Substitutions in a nanobody directed at PqqD

The site on coenzyme PQQ synthesis protein D (PqqD) from Actinomycetes poses a mixed chemical problem. An exposed strand offers backbone groups for hydrogen bonding, while the neighbouring helices place hydrophobic side chains beside acidic ones. A binder has to cover the nonpolar surface without leaving buried polar groups unpaired.

Target sequence: METFLRSELELAVTEYGAVLLDLRDGQYWQLSRTAARVVQALRDGRGRDGAVADLTSHFDVAVERARQDVDTLLDELRSAGLAVR

Starting nanobody (VHH): QVQLVESGGGLVQAGGSLRLSCAASRRTDSIYDMAWFRQAPGKEREFVAKIRWSGGSTTYGDSVKGRFTISRDKGKNTVYLQMDSLKPEDTAVYYCAASEITPSGFIIRLGPYWGQGTQVTVSS

Computed backbone of the complex, before any changes:
Amino acid sequence: METFLRSELELAVTEYGAVLLDLRDGQYWQLSRTAARVVQALRDGRGRDGAVADLTSHFDVAVERARQDVDTLLDELRSAGLAVR
Amino acid sequence: QVQLVESGGGLVQAGGSLRLSCAASRRTDSIYDMAWFRQAPGKEREFVAKIRWSGGSTTYGDSVKGRFTISRDKGKNTVYLQMDSLKPEDTAVYYCAASEITPSGFIIRLGPYWGQGTQVTVSS
């Protein structure tokens, strides 16, 4: 099952990464540059593989490390209630 | 799921001191910042002080710089606000707040958990 961001979130890109605003309760989440790229890929519908591709093309990181970072972030987004599946 | 409990408020004369405490009710491995805010009658909630949990760096609101000191005891999961040279305009309900960071550091929850508040009243 592919991971998706929860609805009612706004993403604002910053020079540090991004801020994710939960429109239901006004909570903010600060994302690293890595996290911002992954969240953008999910928001664009490019899934896990798109997120991995973004990391390898925008950072000096091996594909295996990019996969690990994406999988870790997806788990953390789910645990924080920001992602569905 | 962090629960915050403030204590230490009360009535004090101008020029006096108080020390507020805020205890987190569970393990705080994920705490990123802890902070104090205050709200006086008829005013908006105002930032007072913040401490970065891991490194201990601090930030203060302009109205309290040099008079208030924020500190933490990581072993007790507690943040403190030492308030010296108190003025009547410091009268407010003081709220403790906390933000969290995930183990990877990729995500920081900035929308704070709030305590219930503790009243500080400074008489002239």

Numbering is sequential along each chain and follows no antibody convention. All structures and effects on binding are computational predictions, not measurements.

The starting nanobody engages the site through CDR3. The backbones of its Phe106, Ile108 and Leu110 pair with those of target Ser32, Gln30 and Tyr28, respectively. Binder Ile107 lies between the strand and a helix, and binder Thr102 and Ser104 hydrogen-bond to target Glu76. Each step is made from, and compared with, the best design so far, called the parent.

1. T102Y+P103H weakens predicted binding. In the parent, binder Thr102 rests against target Glu76 and hydrogen-bonds to it, while Pro103 only grazes that residue. The variant cannot be placed reliably, so its contacts are unknown. Losing a short hydroxyl side chain or the rigidity of proline could each be costly, but the step does not separate them.

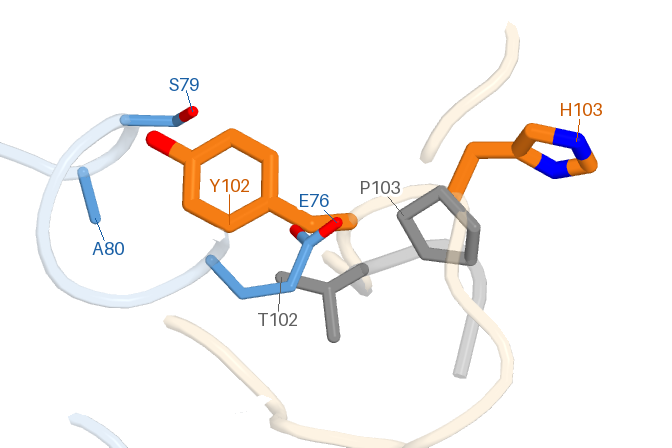
Close-up of T102Y+P103H, with old side chains in gray, new ones in orange, and target Glu76, Ser79 and Ala80 in blue. The close-ups each come from a single predicted structure, whose polar contacts are dashed; the text goes by what most predictions agree on, which may be fewer bonds.

2. With S104V, the modelled interface deteriorates. Binder Ser104 hydrogen-bonds to target Glu76 through both its backbone and its side chain. Valine has no hydroxyl to offer the carboxylate, a likely cause of the loss, although the variant's position is too uncertain to confirm this.

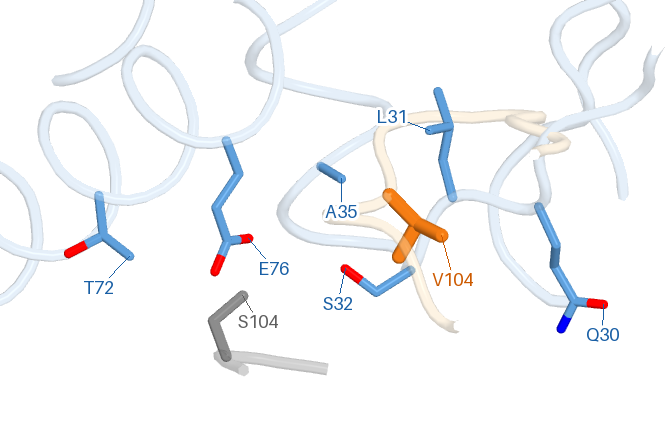
S104V laid onto the parent's pose, with target residues including Ser32, Thr72 and Glu76.

3. Predicted binding is weaker after L110D. Binder Leu110 pairs with the backbone of target Tyr28 and lies against Tyr28 and Gln30. No dependable pose emerges for the variant. Aspartate could in principle keep the backbone bond, so the penalty probably comes from putting a charge where a nonpolar side chain covered the strand.

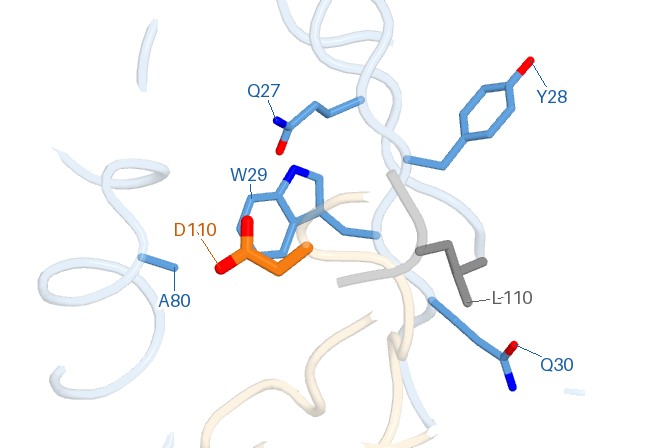
L110D superimposed on the parent's pose, with target Gln27 to Gln30 and Ala80.

4. F106Y also gives weaker predicted binding. The ring of binder Phe106 sits against target Thr34, Asp69 and Leu73. Tyrosine adds only a hydroxyl, which may crowd this space or be buried without a partner, but the variant's contacts are unresolved.

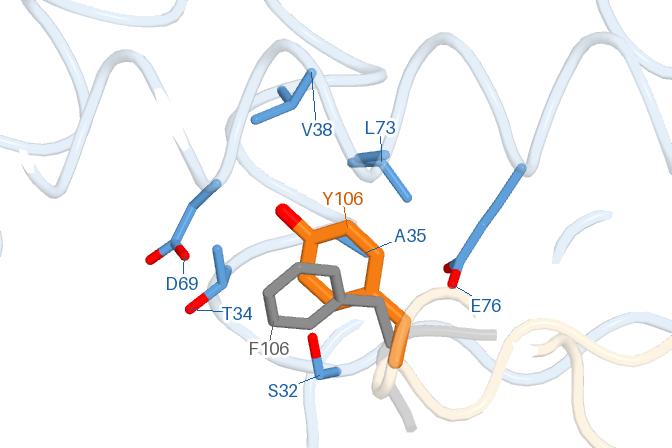
F106Y laid onto the parent's pose, with target residues including Thr34, Asp69 and Leu73.

5. The modelled interface deteriorates with F106I+I107T. Binder Ile107 occupies a largely hydrophobic patch formed by target Trp29, Leu31, Leu73, Glu76 and Leu77. Threonine is smaller and more polar, and isoleucine at 106 has less reach than phenylalanine. Either change could loosen the packing, and there is no trustworthy pose to distinguish them.

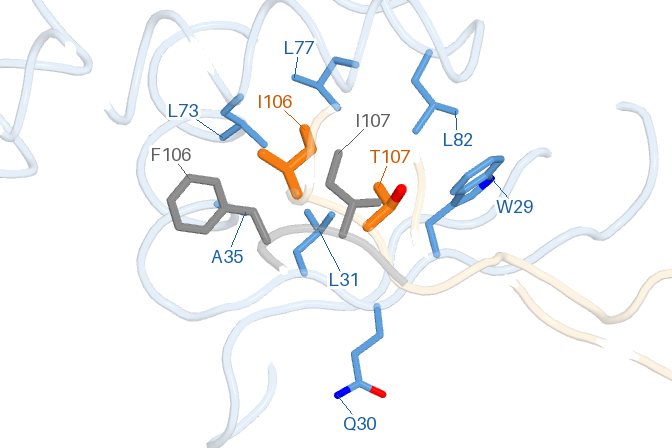
F106I+I107T overlaid on the parent's pose, with target residues including Trp29, Leu31, Leu73 and Leu77.

6. F106V+I108T makes predicted binding weaker. Both binder positions pair with the target backbone in the parent, and Ile108 also leans on target Gln30. The variant's placement is uncertain. Valine may be too short to reach the helices, and threonine offers less nonpolar surface, but neither effect is isolated.

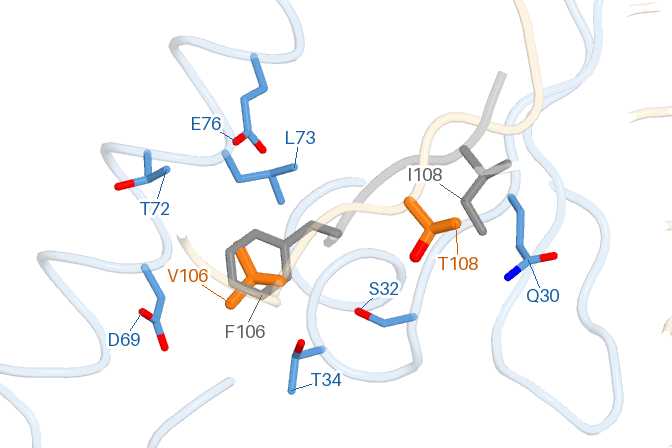
F106V+I108T, with target residues including Gln30, Ser32, Thr34 and Leu73.

7. With F106M+I107L, the modelled interface improves greatly. Binder Met106 keeps the backbone bond to target Ser32 and the contacts with Thr34, Asp69 and Leu73, and it also reaches Thr72. Binder Leu107 touches the same residues as isoleucine did. A flexible methionine and a differently branched leucine may fit the surface more closely, although the gain can be assigned only to the pair. This variant becomes the parent.

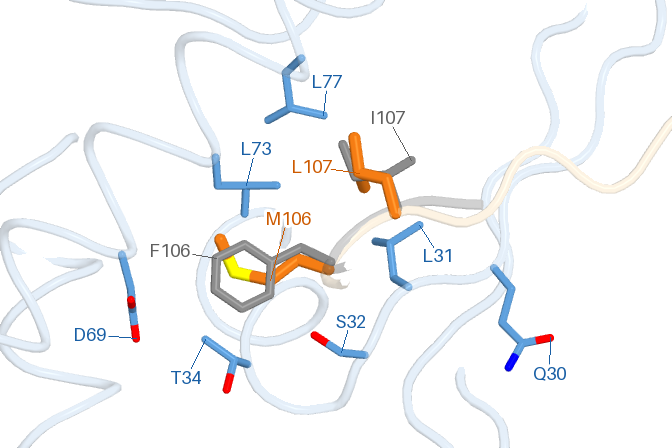
F106M+I107L, with target residues including Leu31, Thr34, Asp69, Leu73 and Leu77.

8. I108V leaves predicted binding essentially unchanged. Binder Val108 retains the backbone bond to target Gln30 but loses the packing against it, while binder Leu110 gains a backbone hydrogen bond to target Gln27. These changes may offset each other, or the extra methyl group of isoleucine may matter little. The parent keeps Ile108.

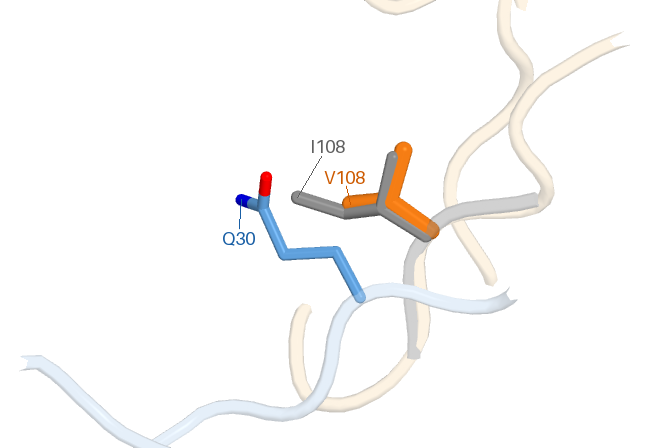
I108V beside target Gln30.

9. I108F+G111L causes the modelled interface to deteriorate sharply. In the parent, binder Ile108 pairs with target Gln30, and the backbone of binder Gly111 bonds to target Gln27. The variant has no reliable pose. A bulky ring at 108 or a leucine at 111 might disturb the strand pairing, but their separate effects are unknown.

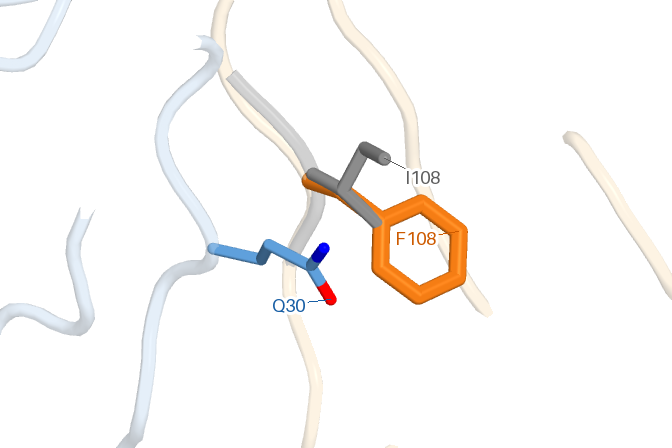
The I108F substitution beside target Gln30.

10. Predicted binding is much weaker with L107V. Binder Leu107 spans the patch from target Trp29 and Leu31 to Leu73 and Leu77. Valine is still hydrophobic but is a carbon shorter and branches next to the backbone. Its contacts cannot be established, but the result suggests that this patch requires reach and shape as well as nonpolar character.

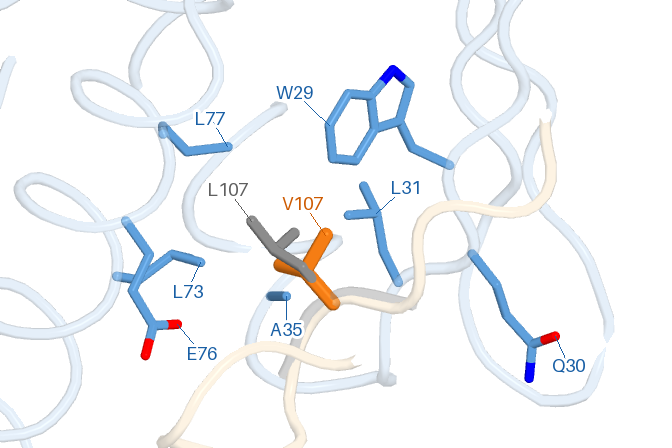
L107V, with target residues including Trp29, Leu31, Leu73 and Leu77.

11. After G105L+L107R, the modelled interface deteriorates severely. Binder Gly105 only brushes target Ser32 in the parent, whereas Leu107 sits in the hydrophobic patch. The variant settles into no convincing pose. Burying a charged arginine there would be expected to be costly, and replacing glycine may also strain the loop.

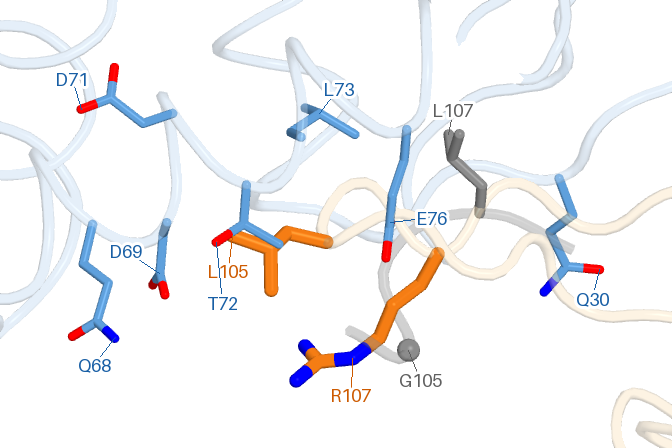
G105L+L107R laid onto the parent's pose, with target residues including Asp69, Thr72, Leu73 and Glu76.

12. L110I+P112G gives stronger predicted binding. Binder Ile110 preserves the backbone pairing with target Tyr28 and the packing against Tyr28 and Gln30, and adds a backbone hydrogen bond to Gln27. Binder Gly112 gives up most of the contact that proline made with target Gln27. Isoleucine's preference for strands and glycine's flexibility may together help the loop align. Both substitutions pass into the new parent.

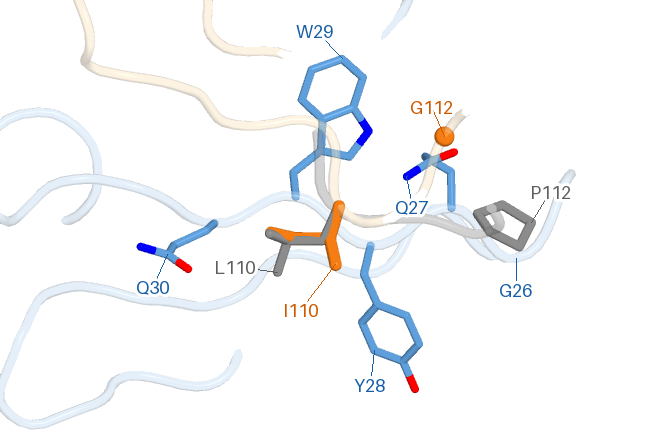
L110I+P112G alongside target Gly26 to Gln30.

13. With Y32N+S104Y, predicted binding is far weaker. Binder Tyr32, in CDR1, has no persistent contact with the target, while binder Ser104 bonds to target Glu76. The variant cannot be positioned with confidence. Loss of the small donor at 104 would agree with step 2, but an indirect effect of the CDR1 substitution cannot be excluded.

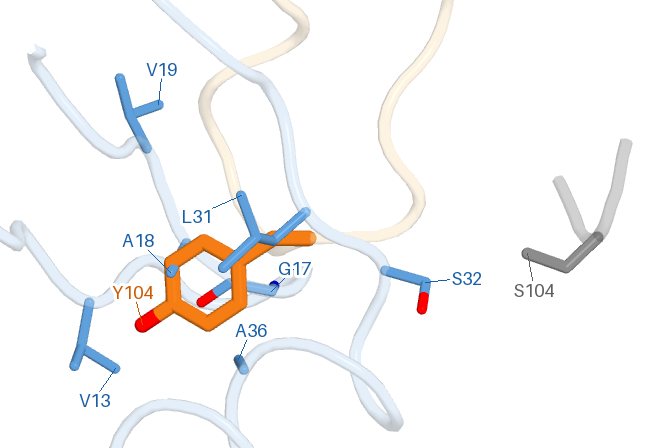
S104Y superimposed on the parent's pose, with target residues including Val19, Leu31 and Ser32.

14. The modelled interface deteriorates markedly with R109G. Binder Arg109 lies against target Gln27 and Trp29 in the parent, and the variant's contacts are indeterminate. Glycine removes the whole side chain and makes the backbone more flexible, so both packing and strand pairing probably suffer. The step does not show whether the charge itself matters.

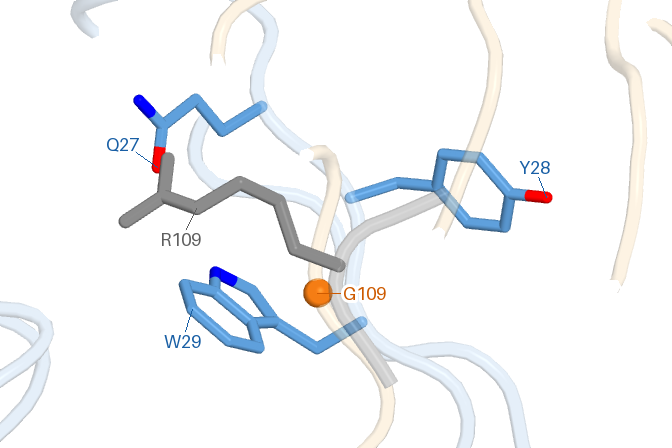
R109G with target Gln27, Tyr28 and Trp29.

15. G111Y strengthens predicted binding. In this parent, binder Gly111 no longer holds a stable contact with the target, and Tyr111 makes only a glancing one with target Gln27. The contacts do not explain the gain, though a less flexible backbone is one possibility. Tyr111 is carried forward.

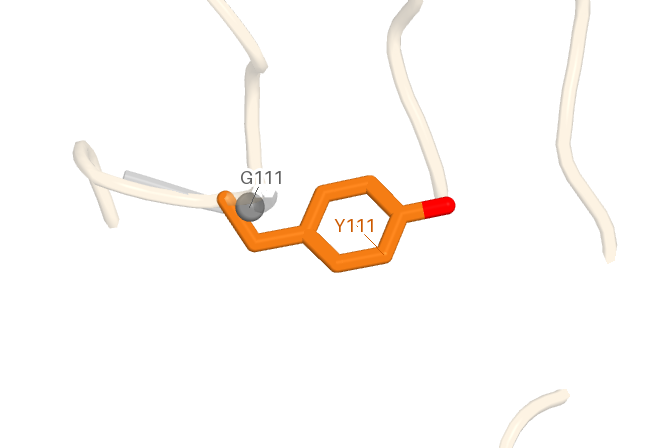
G111Y, with no target residue near enough to be drawn.

16. L107R+I110L makes predicted binding much weaker. In the parent, binder Leu107 fills the hydrophobic patch, and the Ile110 backbone bonds to target Gln27 and Tyr28. The variant yields no credible pose. Leucine at 110 is tolerated in earlier parents, so arginine at 107 is the likelier cause, as step 11 also suggests, although it is never tested alone.

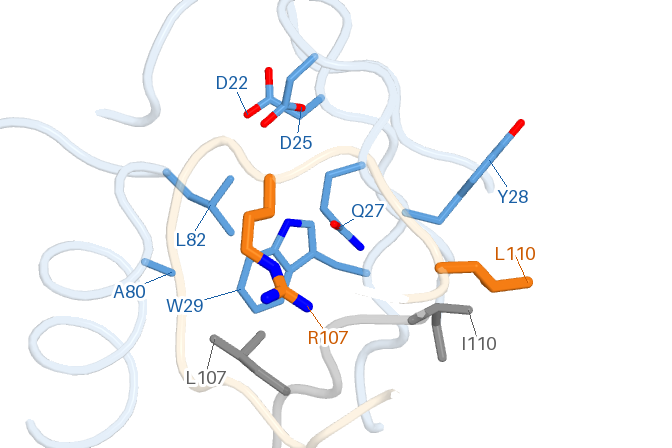
L107R+I110L overlaid on the parent's pose, with target residues including Gln27, Tyr28 and Trp29.

The best design is the product of step 15, which carries F106M+I107L+L110I+G111Y+P112G. Its interface is modelled with confidence, and its predicted binding is far stronger than that of the starting nanobody.

Final sequence: QVQLVESGGGLVQAGGSLRLSCAASRRTDSIYDMAWFRQAPGKEREFVAKIRWSGGSTTYGDSVKGRFTISRDKGKNTVYLQMDSLKPEDTAVYYCAASEITPSGMLIRIYGYWGQGTQVTVSS

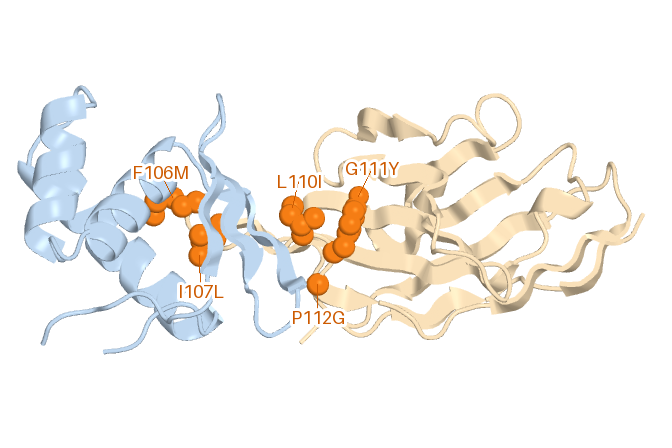
The whole final complex, with the target in pale blue, the binder in pale orange, and side chains that differ from the start as orange spheres.

For this target, the predictions favor a CDR3 that pairs its backbone at positions 106, 108 and 110 with target Ser32, Gln30 and Tyr28, and presents small hydroxyl side chains at 102 and 104 to target Glu76. At the hydrophobic centre they favor methionine at binder position 106 together with leucine at 107. Position 108 accepts isoleucine or valine, and 109 appears to need a side chain that can lie along target Gln27 and Trp29, as arginine does. Isoleucine at 110 is favored in combination with glycine at 112, and tyrosine at 111 helps despite little direct contact.

The predictions disfavor valine at 104 or 107, tyrosine at 106, glycine at 109 and aspartate at 110. Polar or charged residues at 107, short branched ones at 106 and an aromatic ring at 108 also look best avoided, although that evidence comes only from paired substitutions.